Interviewer: What surface does this minibinder cover? Its target is a PTS EIIA type-4 domain-containing protein.

The target sequence is: MIGIIIATHDHLAESLLKTAEAILGDQSCVETLNIEPGATGIQAKVEQVAEQVLKENDELIWLVDMFGGTPFRYASYCMMDDPRQALVTGVNLPMLLQALVNREITAKKLAQLLELEGKQTIRRI

The starting binder, 64 residues long, is: MTRKERKRREFQREMARELRAEIAADPDRAYNPLVRARLEFLAGDPDGDPEAYEFGREILRRTQ

The two are predicted to dock like this:
Amino acid sequence: MIGIIIATHDHLAESLLKTAEAILGDQSCVETLNIEPGATGIQAKVEQVAEQVLKENDELIWLVDMFGGTPFRYASYCMMDDPRQALVTGVNLPMLLQALVNREITAKKLAQLLELEGKQTIRRI
Amino acid sequence: MTRKERKRREFQREMARELRAEIAADPDRAYNPLVRARLEFLAGDPDGDPEAYEFGREILRRTQ
């Protein structure tokens, strides 16, 4: 099963998870990482949370807010060259809901699904 | 260089190539906050891919 880490600037990750749980009920094996401006020790914290998730899950997926942002920098360095980990940028509520209901595939296949279907949930009217 | 470091540099080169094309097609994109986040990502890793690092620094300097 896939563990999920939501890593964002400030408290966006906590708000997303709270909202998702209001819709789906309580979720297990989901962690939030709020990365504040000027934070120190981010790499060690990111690697510690990833290790803890992988103790209880075979794989993990990172959902981060901004491509190139601070959460992306440290999560991507953590997951790079690790076949158990995947990462998707641009997390929003639909993406998180989709990840939560599709945890029985591989993390790499889930990342592909989230990228493809994420584009379909964004519509202009 | 380790395999992880090689993959990191390859990723950085790919990102730099994409940013260069995006900005060449529309120079005003260099001021877009999402484009700038990626430029800052490249410019913030002096031990990464040398060309990608210098590209990020040059664009950010020129668009101050």

Designer: It covers a helix and the loops on either side. The target's M66, F67, G68 and G69 form a largely nonpolar loop, the helix presents F72, R73, S76, Y77 and C78, and the next loop carries M80 and D81. All the structures and outcomes described here are predicted by computation, and none is measured.

Interviewer: How does the starting binder meet it?

Designer: Its first helix lays R3, K4, K7 and R8 near the target's Y77, M80 and D81, with F11 and M15 against the target's F67. The binder's L34, in a loop, and A37 and R38, in the third helix, cover the nonpolar loop. Its E40, F41 and D45 face the target helix.

Interviewer: Each mutant is compared with the parent, the best design so far. What does K4D do?

Designer: The modelled interface deteriorates. In the parent, K4 hydrogen-bonds to the backbone of the target's Y77 and lies against M80. The mutant has no reliable pose, so I can only infer that aspartate, short and unable to donate that bond, also sits poorly near the target's acidic D81.

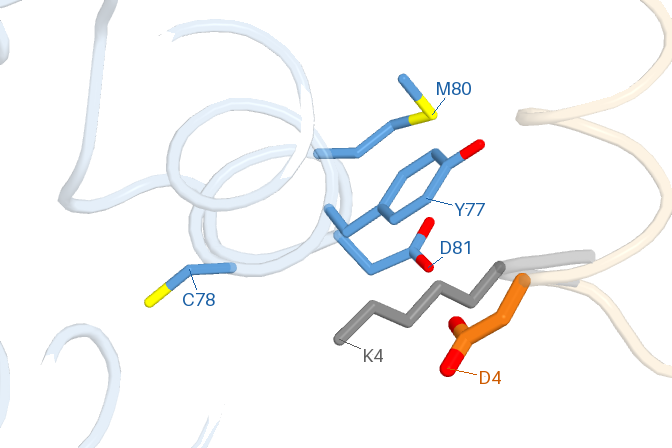
K4D near the target's Y77, M80 and D81, with the old side chain gray, the new one orange and target residues blue. These views use one predicted model apiece and draw its polar contacts as dashes; the text goes by what most predictions agree on, which may be fewer bonds.

Interviewer: And R38Y, in the third helix?

Designer: It makes the modelled interface deteriorate sharply. The binder's R38 rests on the target's F67, and with tyrosine there the complex cannot be placed with confidence. A ring might seem a natural partner for phenylalanine, but it may not fit where a flexible arginine does.

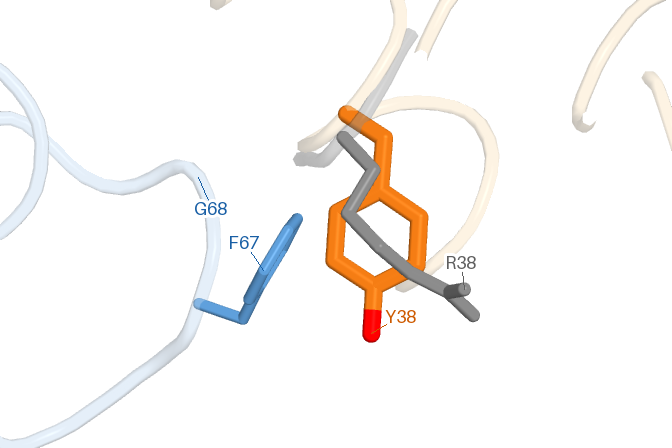
R38Y beside the target's F67 and G68.

Interviewer: What about two changes together, K4W/L34I?

Designer: The modelled interface deteriorates badly. The parent uses K4 on the target's Y77 and M80, and L34 on its M66, while the mutant gives no dependable pose. Tryptophan replaces a charge with bulk, and isoleucine branches closer to the backbone than leucine. Either could be responsible.

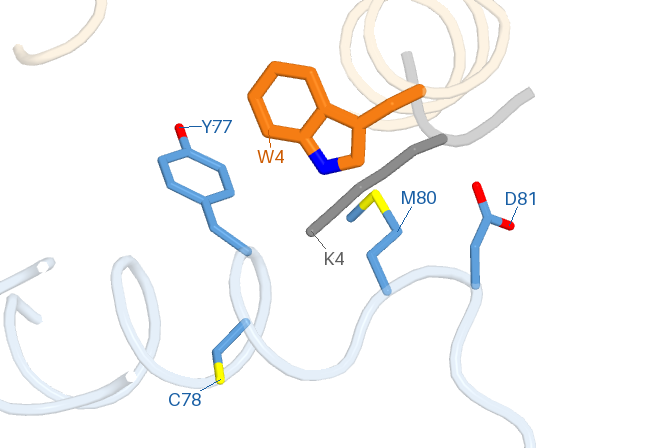
K4W near the target's Y77, M80 and D81.

Interviewer: How does L34H/F41Q fare?

Designer: There is a large deterioration, and the pose becomes uncertain. The binder's F41 normally nestles among the target's G68, F72, R73 and Y77, while L34 covers the target's M66. Both changes put polar groups into nonpolar contacts, a plausible cost that I cannot divide between them.

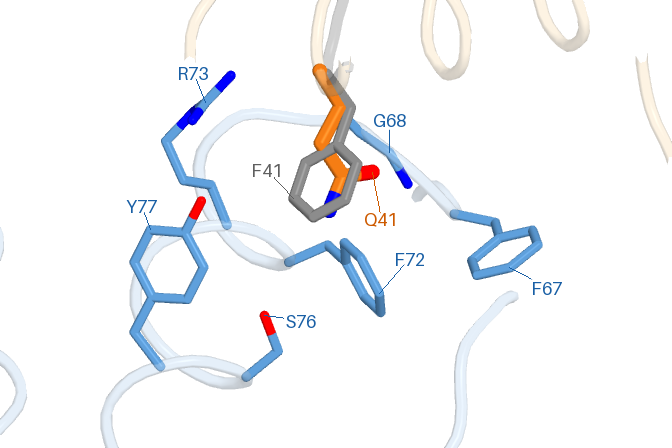
F41Q, laid onto the parent's pose, among the target's G68, F72, R73 and Y77.

Interviewer: And F41E alone?

Designer: The modelled interface deteriorates severely, leaving no trustworthy pose. Glutamate could in principle pair with the target's R73, but it removes the ring that lies against that residue and its neighbours. Losing this packing and partly burying a charge probably outweigh any attraction.

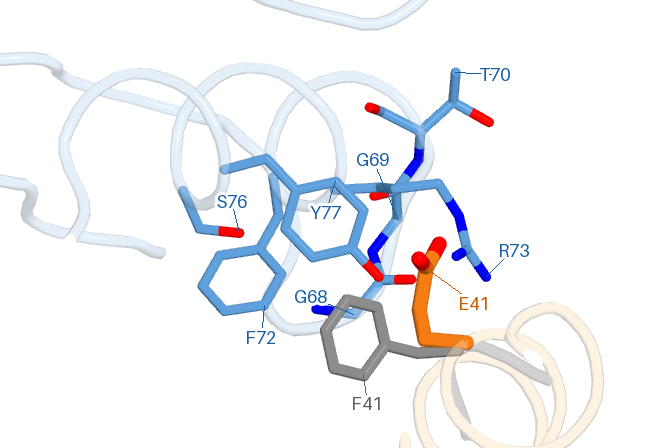
F41E, laid onto the parent's pose, with the target's G68, F72, R73 and Y77.

Interviewer: What happens with D45N, in the loop after the third helix?

Designer: The modelled interface improves, and this mutant becomes the parent. Where D45 hydrogen-bonds to the target's Y77, N45 bonds to its R73. The binder's G44 also gains a backbone hydrogen bond to R73, and K4 now leans on Y77. The gain may come from this wider rearrangement as much as from the amide itself.

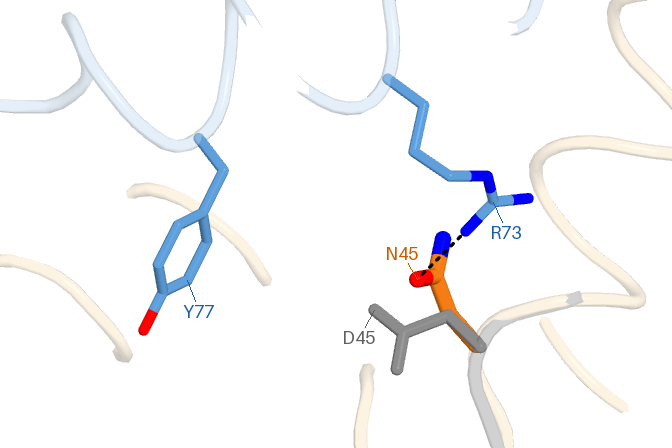
D45N with the target's R73 and Y77.

Interviewer: What about its neighbour, with G44Q?

Designer: That brings a steep deterioration. Q44 keeps the backbone bond to the target's R73 and adds another hydrogen bond to it. However, the binder's F41 and N45 lose their bonds to R73, and its R8 leaves the target's M80. Adding a side chain here seems to disrupt more than it supplies.

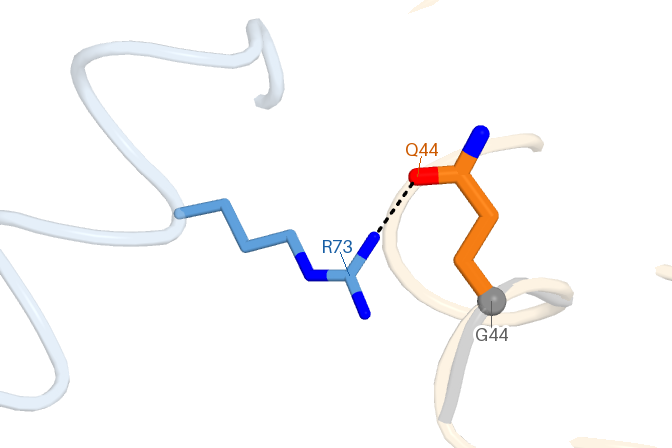
G44Q beside the target's R73.

Interviewer: Back in the first helix, what does R8M do?

Designer: With R8M the modelled interface improves, so the parent now carries R8M/D45N. M8 touches the same target residues as the arginine, Y77 and M80, so the contacts alone do not explain it. My inference is that an uncharged, flexible chain suits those partners better and costs less to withdraw from water.

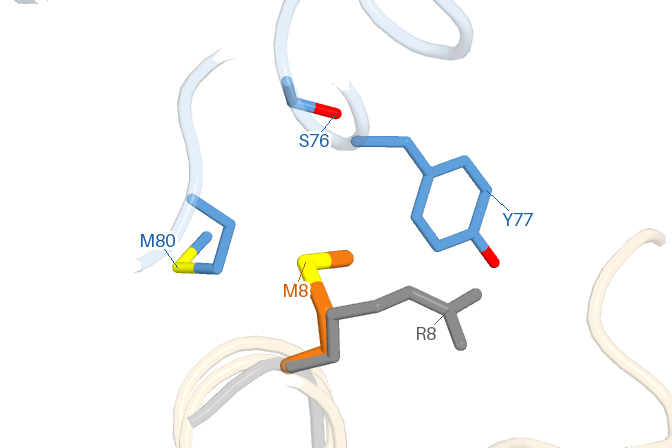
R8M against the target's S76, Y77 and M80.

Interviewer: And K4R?

Designer: The modelled interface is essentially unchanged, and the parent keeps lysine. R4 still lies on the target's Y77 and M80, but exchanges the hydrogen bond to the Y77 backbone for a salt bridge with the target's E47. It looks like an even trade.

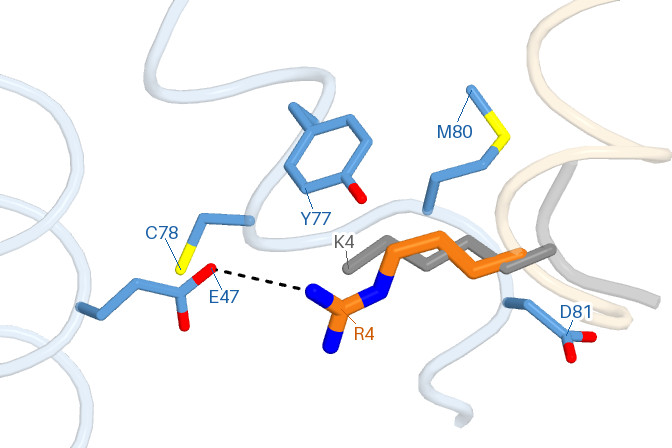
K4R with the target's E47, Y77, M80 and D81.

Interviewer: What about the same swap one turn along, K7R?

Designer: The modelled interface holds about level, so K7 stays. Both side chains touch the target's M80 and D81 and form a salt bridge with D81. Either long, positive residue appears to serve.

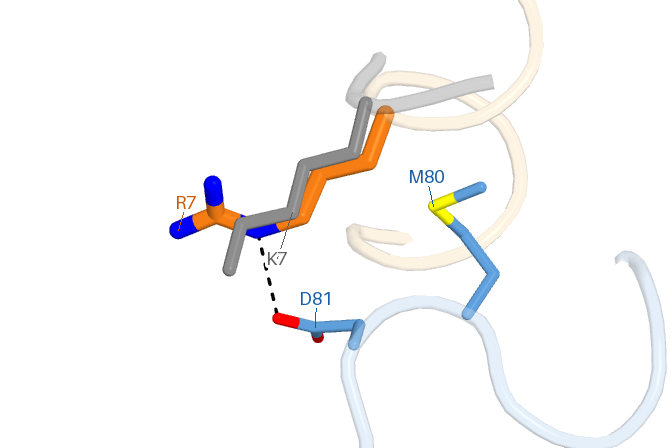
K7R beside the target's M80 and D81.

Interviewer: How does K4N/F41D turn out?

Designer: The modelled interface deteriorates greatly, and no convincing pose emerges. Asparagine may be too short to reach the target's Y77 backbone as K4 does. Aspartate puts a charge where the F41 ring meets the target's G68, F72 and R73. That echoes F41E, although this pair isolates neither change.

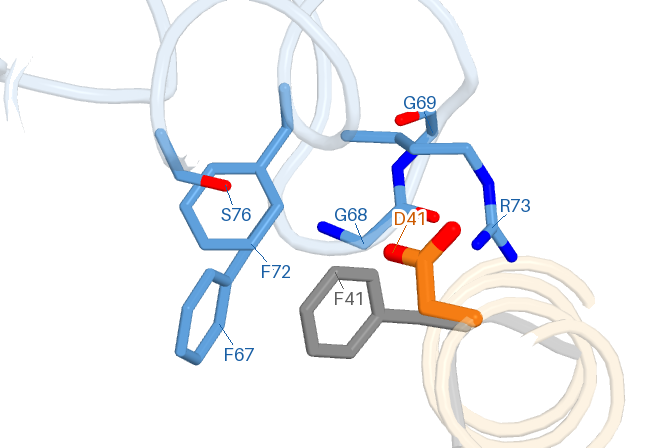
F41D, laid onto the parent's pose, near the target's G68, F72 and R73.

Interviewer: And A37P/N45D?

Designer: This pair improves the modelled interface and is carried forward. In the binder, position 37 shifts from the target's M66 to G68, and the restored D45 leaves the target's R73 to hydrogen-bond with and lie against Y77. M8 also gains contact with the target's S76, and F41 with its Y77. Proline is often tolerated near the start of a helix and may steady this one, but the changes come together, so neither gets sole credit.

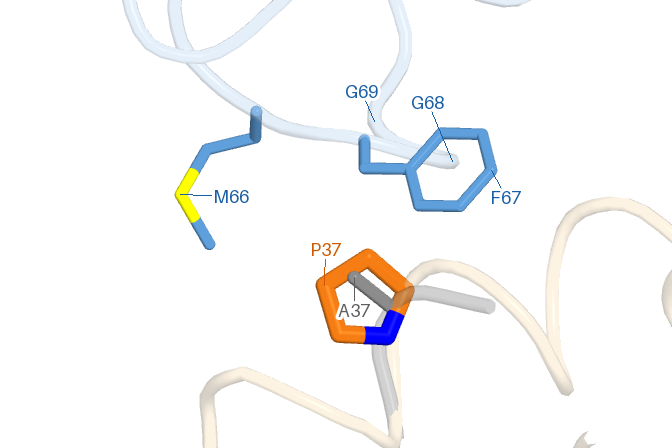
A37P beside the target's M66, F67, G68 and G69.

Interviewer: What does P37D do to that parent?

Designer: The modelled interface deteriorates markedly. D37 touches the target's M66 instead of G68, while the binder's L34 loses M66 and its F41 loses the target's Y77. A carboxylate probably suits this nonpolar loop poorly, and giving up proline's rigidity may add to the cost.

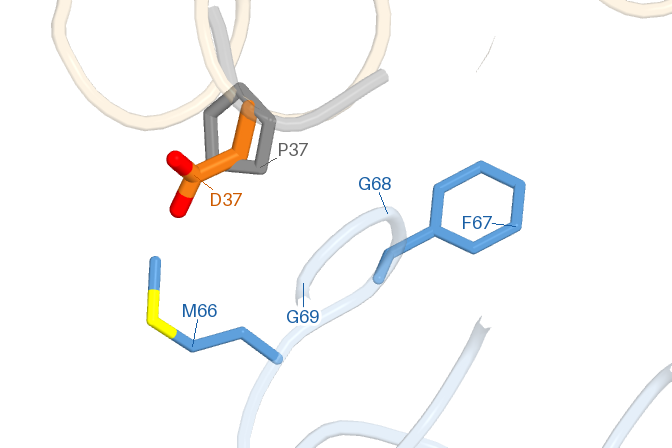
P37D near the target's M66, F67 and G68.

Interviewer: What about K4W by itself?

Designer: A severe deterioration follows, with no reliable pose. In this parent, K4 bonds to the target's Y77 backbone and lies along M80 and D81. A bulky, neutral ring presumably cannot do that job. Here, then, tryptophan is damaging even without L34I.

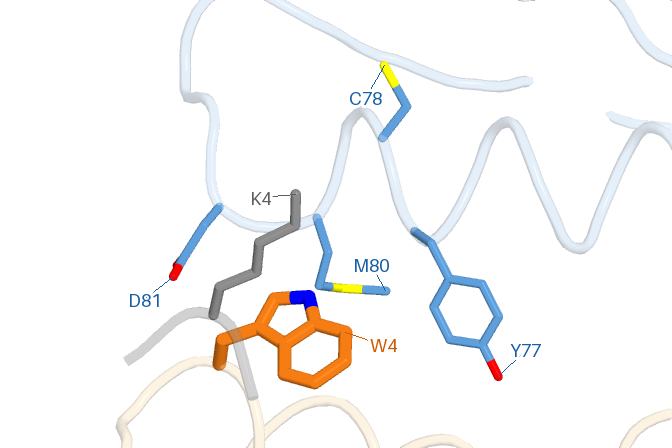
K4W with the target's Y77, C78, M80 and D81.

Interviewer: And K4Q/F41Y?

Designer: The modelled interface deteriorates sharply. Q4 hydrogen-bonds to the backbone of the target's Y77 and M80 and still touches M80, but no longer D81. Y41 keeps the phenylalanine's contacts except the target's Y77, and the binder's P37 picks up M66. These modest shifts hardly explain so large an effect. The lost charge or the added hydroxyl could be to blame.

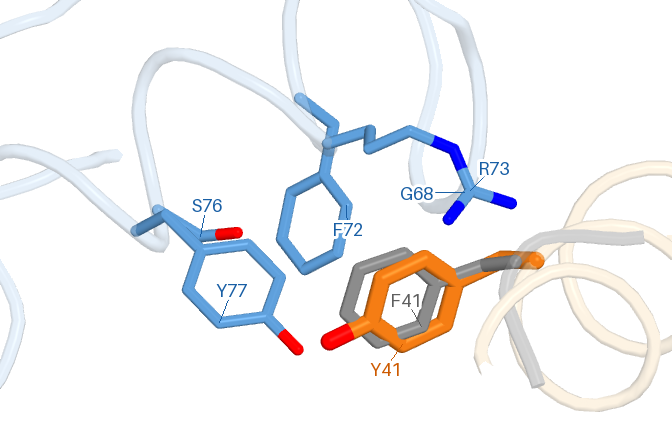
F41Y among the target's G68, F72, R73 and Y77.

Interviewer: How does R38L fare?

Designer: It causes a large deterioration. L38 still rests on the target's F67, and P37 gains its M66, but the binder's M15 loses the target's F72 and L34 loses M66. Touching F67 is apparently not enough. Arginine's length or charge may help keep the neighbouring contacts aligned.

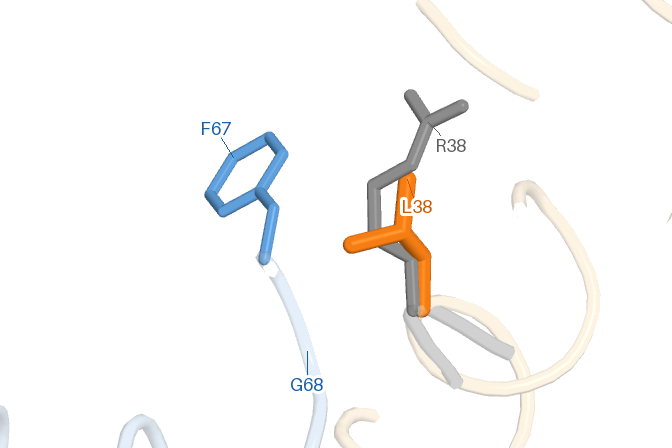
R38L beside the target's F67 and G68.

Interviewer: What about R38N/F41Y?

Designer: The modelled interface deteriorates heavily. N38 stays on the target's F67, while Y41 lacks the contact with its Y77. The binder's M8, M15 and L34 lose the target's S76, F72 and M66 respectively, although K4 gains packing on Y77 and P37 on M66. Some of these losses match R38L, which suggests a role for the missing arginine without clearing the tyrosine.

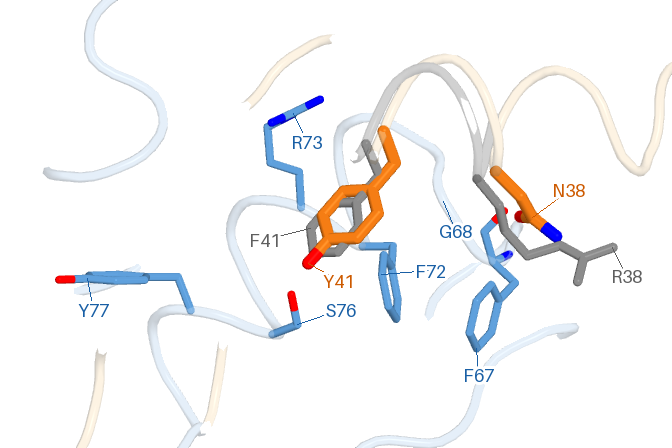
R38N/F41Y with the target's F67, G68, F72, R73 and Y77.

Interviewer: And R3K/L42E?

Designer: Here the modelled interface deteriorates greatly. R3 forms a salt bridge with the target's D81, whereas K3 makes no lasting contact. E42 gains a salt bridge to the target's R73, where leucine has no steady partner. The binder's K4, M15 and P37 gain packing on the target's Y77, R73 and M66, but F11 and R38 both lose the target's F67, and P37 loses G68. Either change could be shifting the binder on that loop.

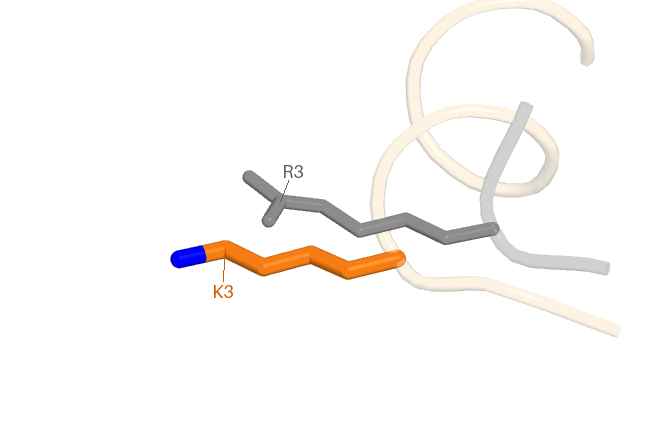
R3K, with the parent laid onto the mutant's pose and no target residue close enough to be drawn.

Interviewer: Which design comes out best overall?

Designer: The one carrying R8M/A37P, with position 45 back at its original aspartate. Its modelled interface improves greatly on the start and is predicted with confidence.

Its sequence is: MTRKERKMREFQREMARELRAEIAADPDRAYNPLVRPRLEFLAGDPDGDPEAYEFGREILRRTQ

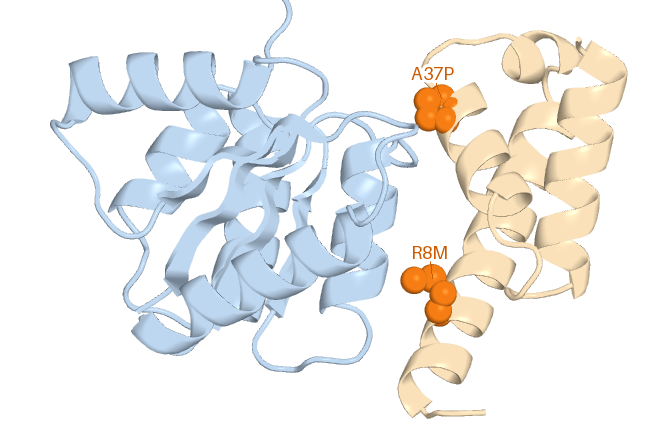
The whole final complex, with the target pale blue, the binder pale orange and the side chains of R8M/A37P as orange spheres.

Interviewer: So what does this target want from a binder?

Designer: The predictions favor a nonpolar centre with long, positive side chains at one edge. In the centre, the binder's F41 lies among the target's G68, F72, R73 and Y77, and every mutant replacing it fares far worse, though only glutamate appears alone. The binder's F11 and M15, never varied, cover the target's F67 and F72. At position 8, methionine is favored over arginine against the target's Y77 and M80.

At the edge near the target's D81, the favored binder has R3, with lysine or arginine at positions 4 and 7. Along the target's nonpolar loop it has L34, R38 and P37, the proline being supported only in combination with D45. That aspartate hydrogen-bonds to the target's Y77, while the backbone of the binder's E40 and F41 holds the target's R73.

The predictions argue against acidic residues at binder positions 4, 37 and 41, tryptophan at 4, tyrosine or leucine at 38, and glutamine in place of G44. They favor keeping the surrounding contacts intact over adding a hydrogen bond or salt bridge at their expense.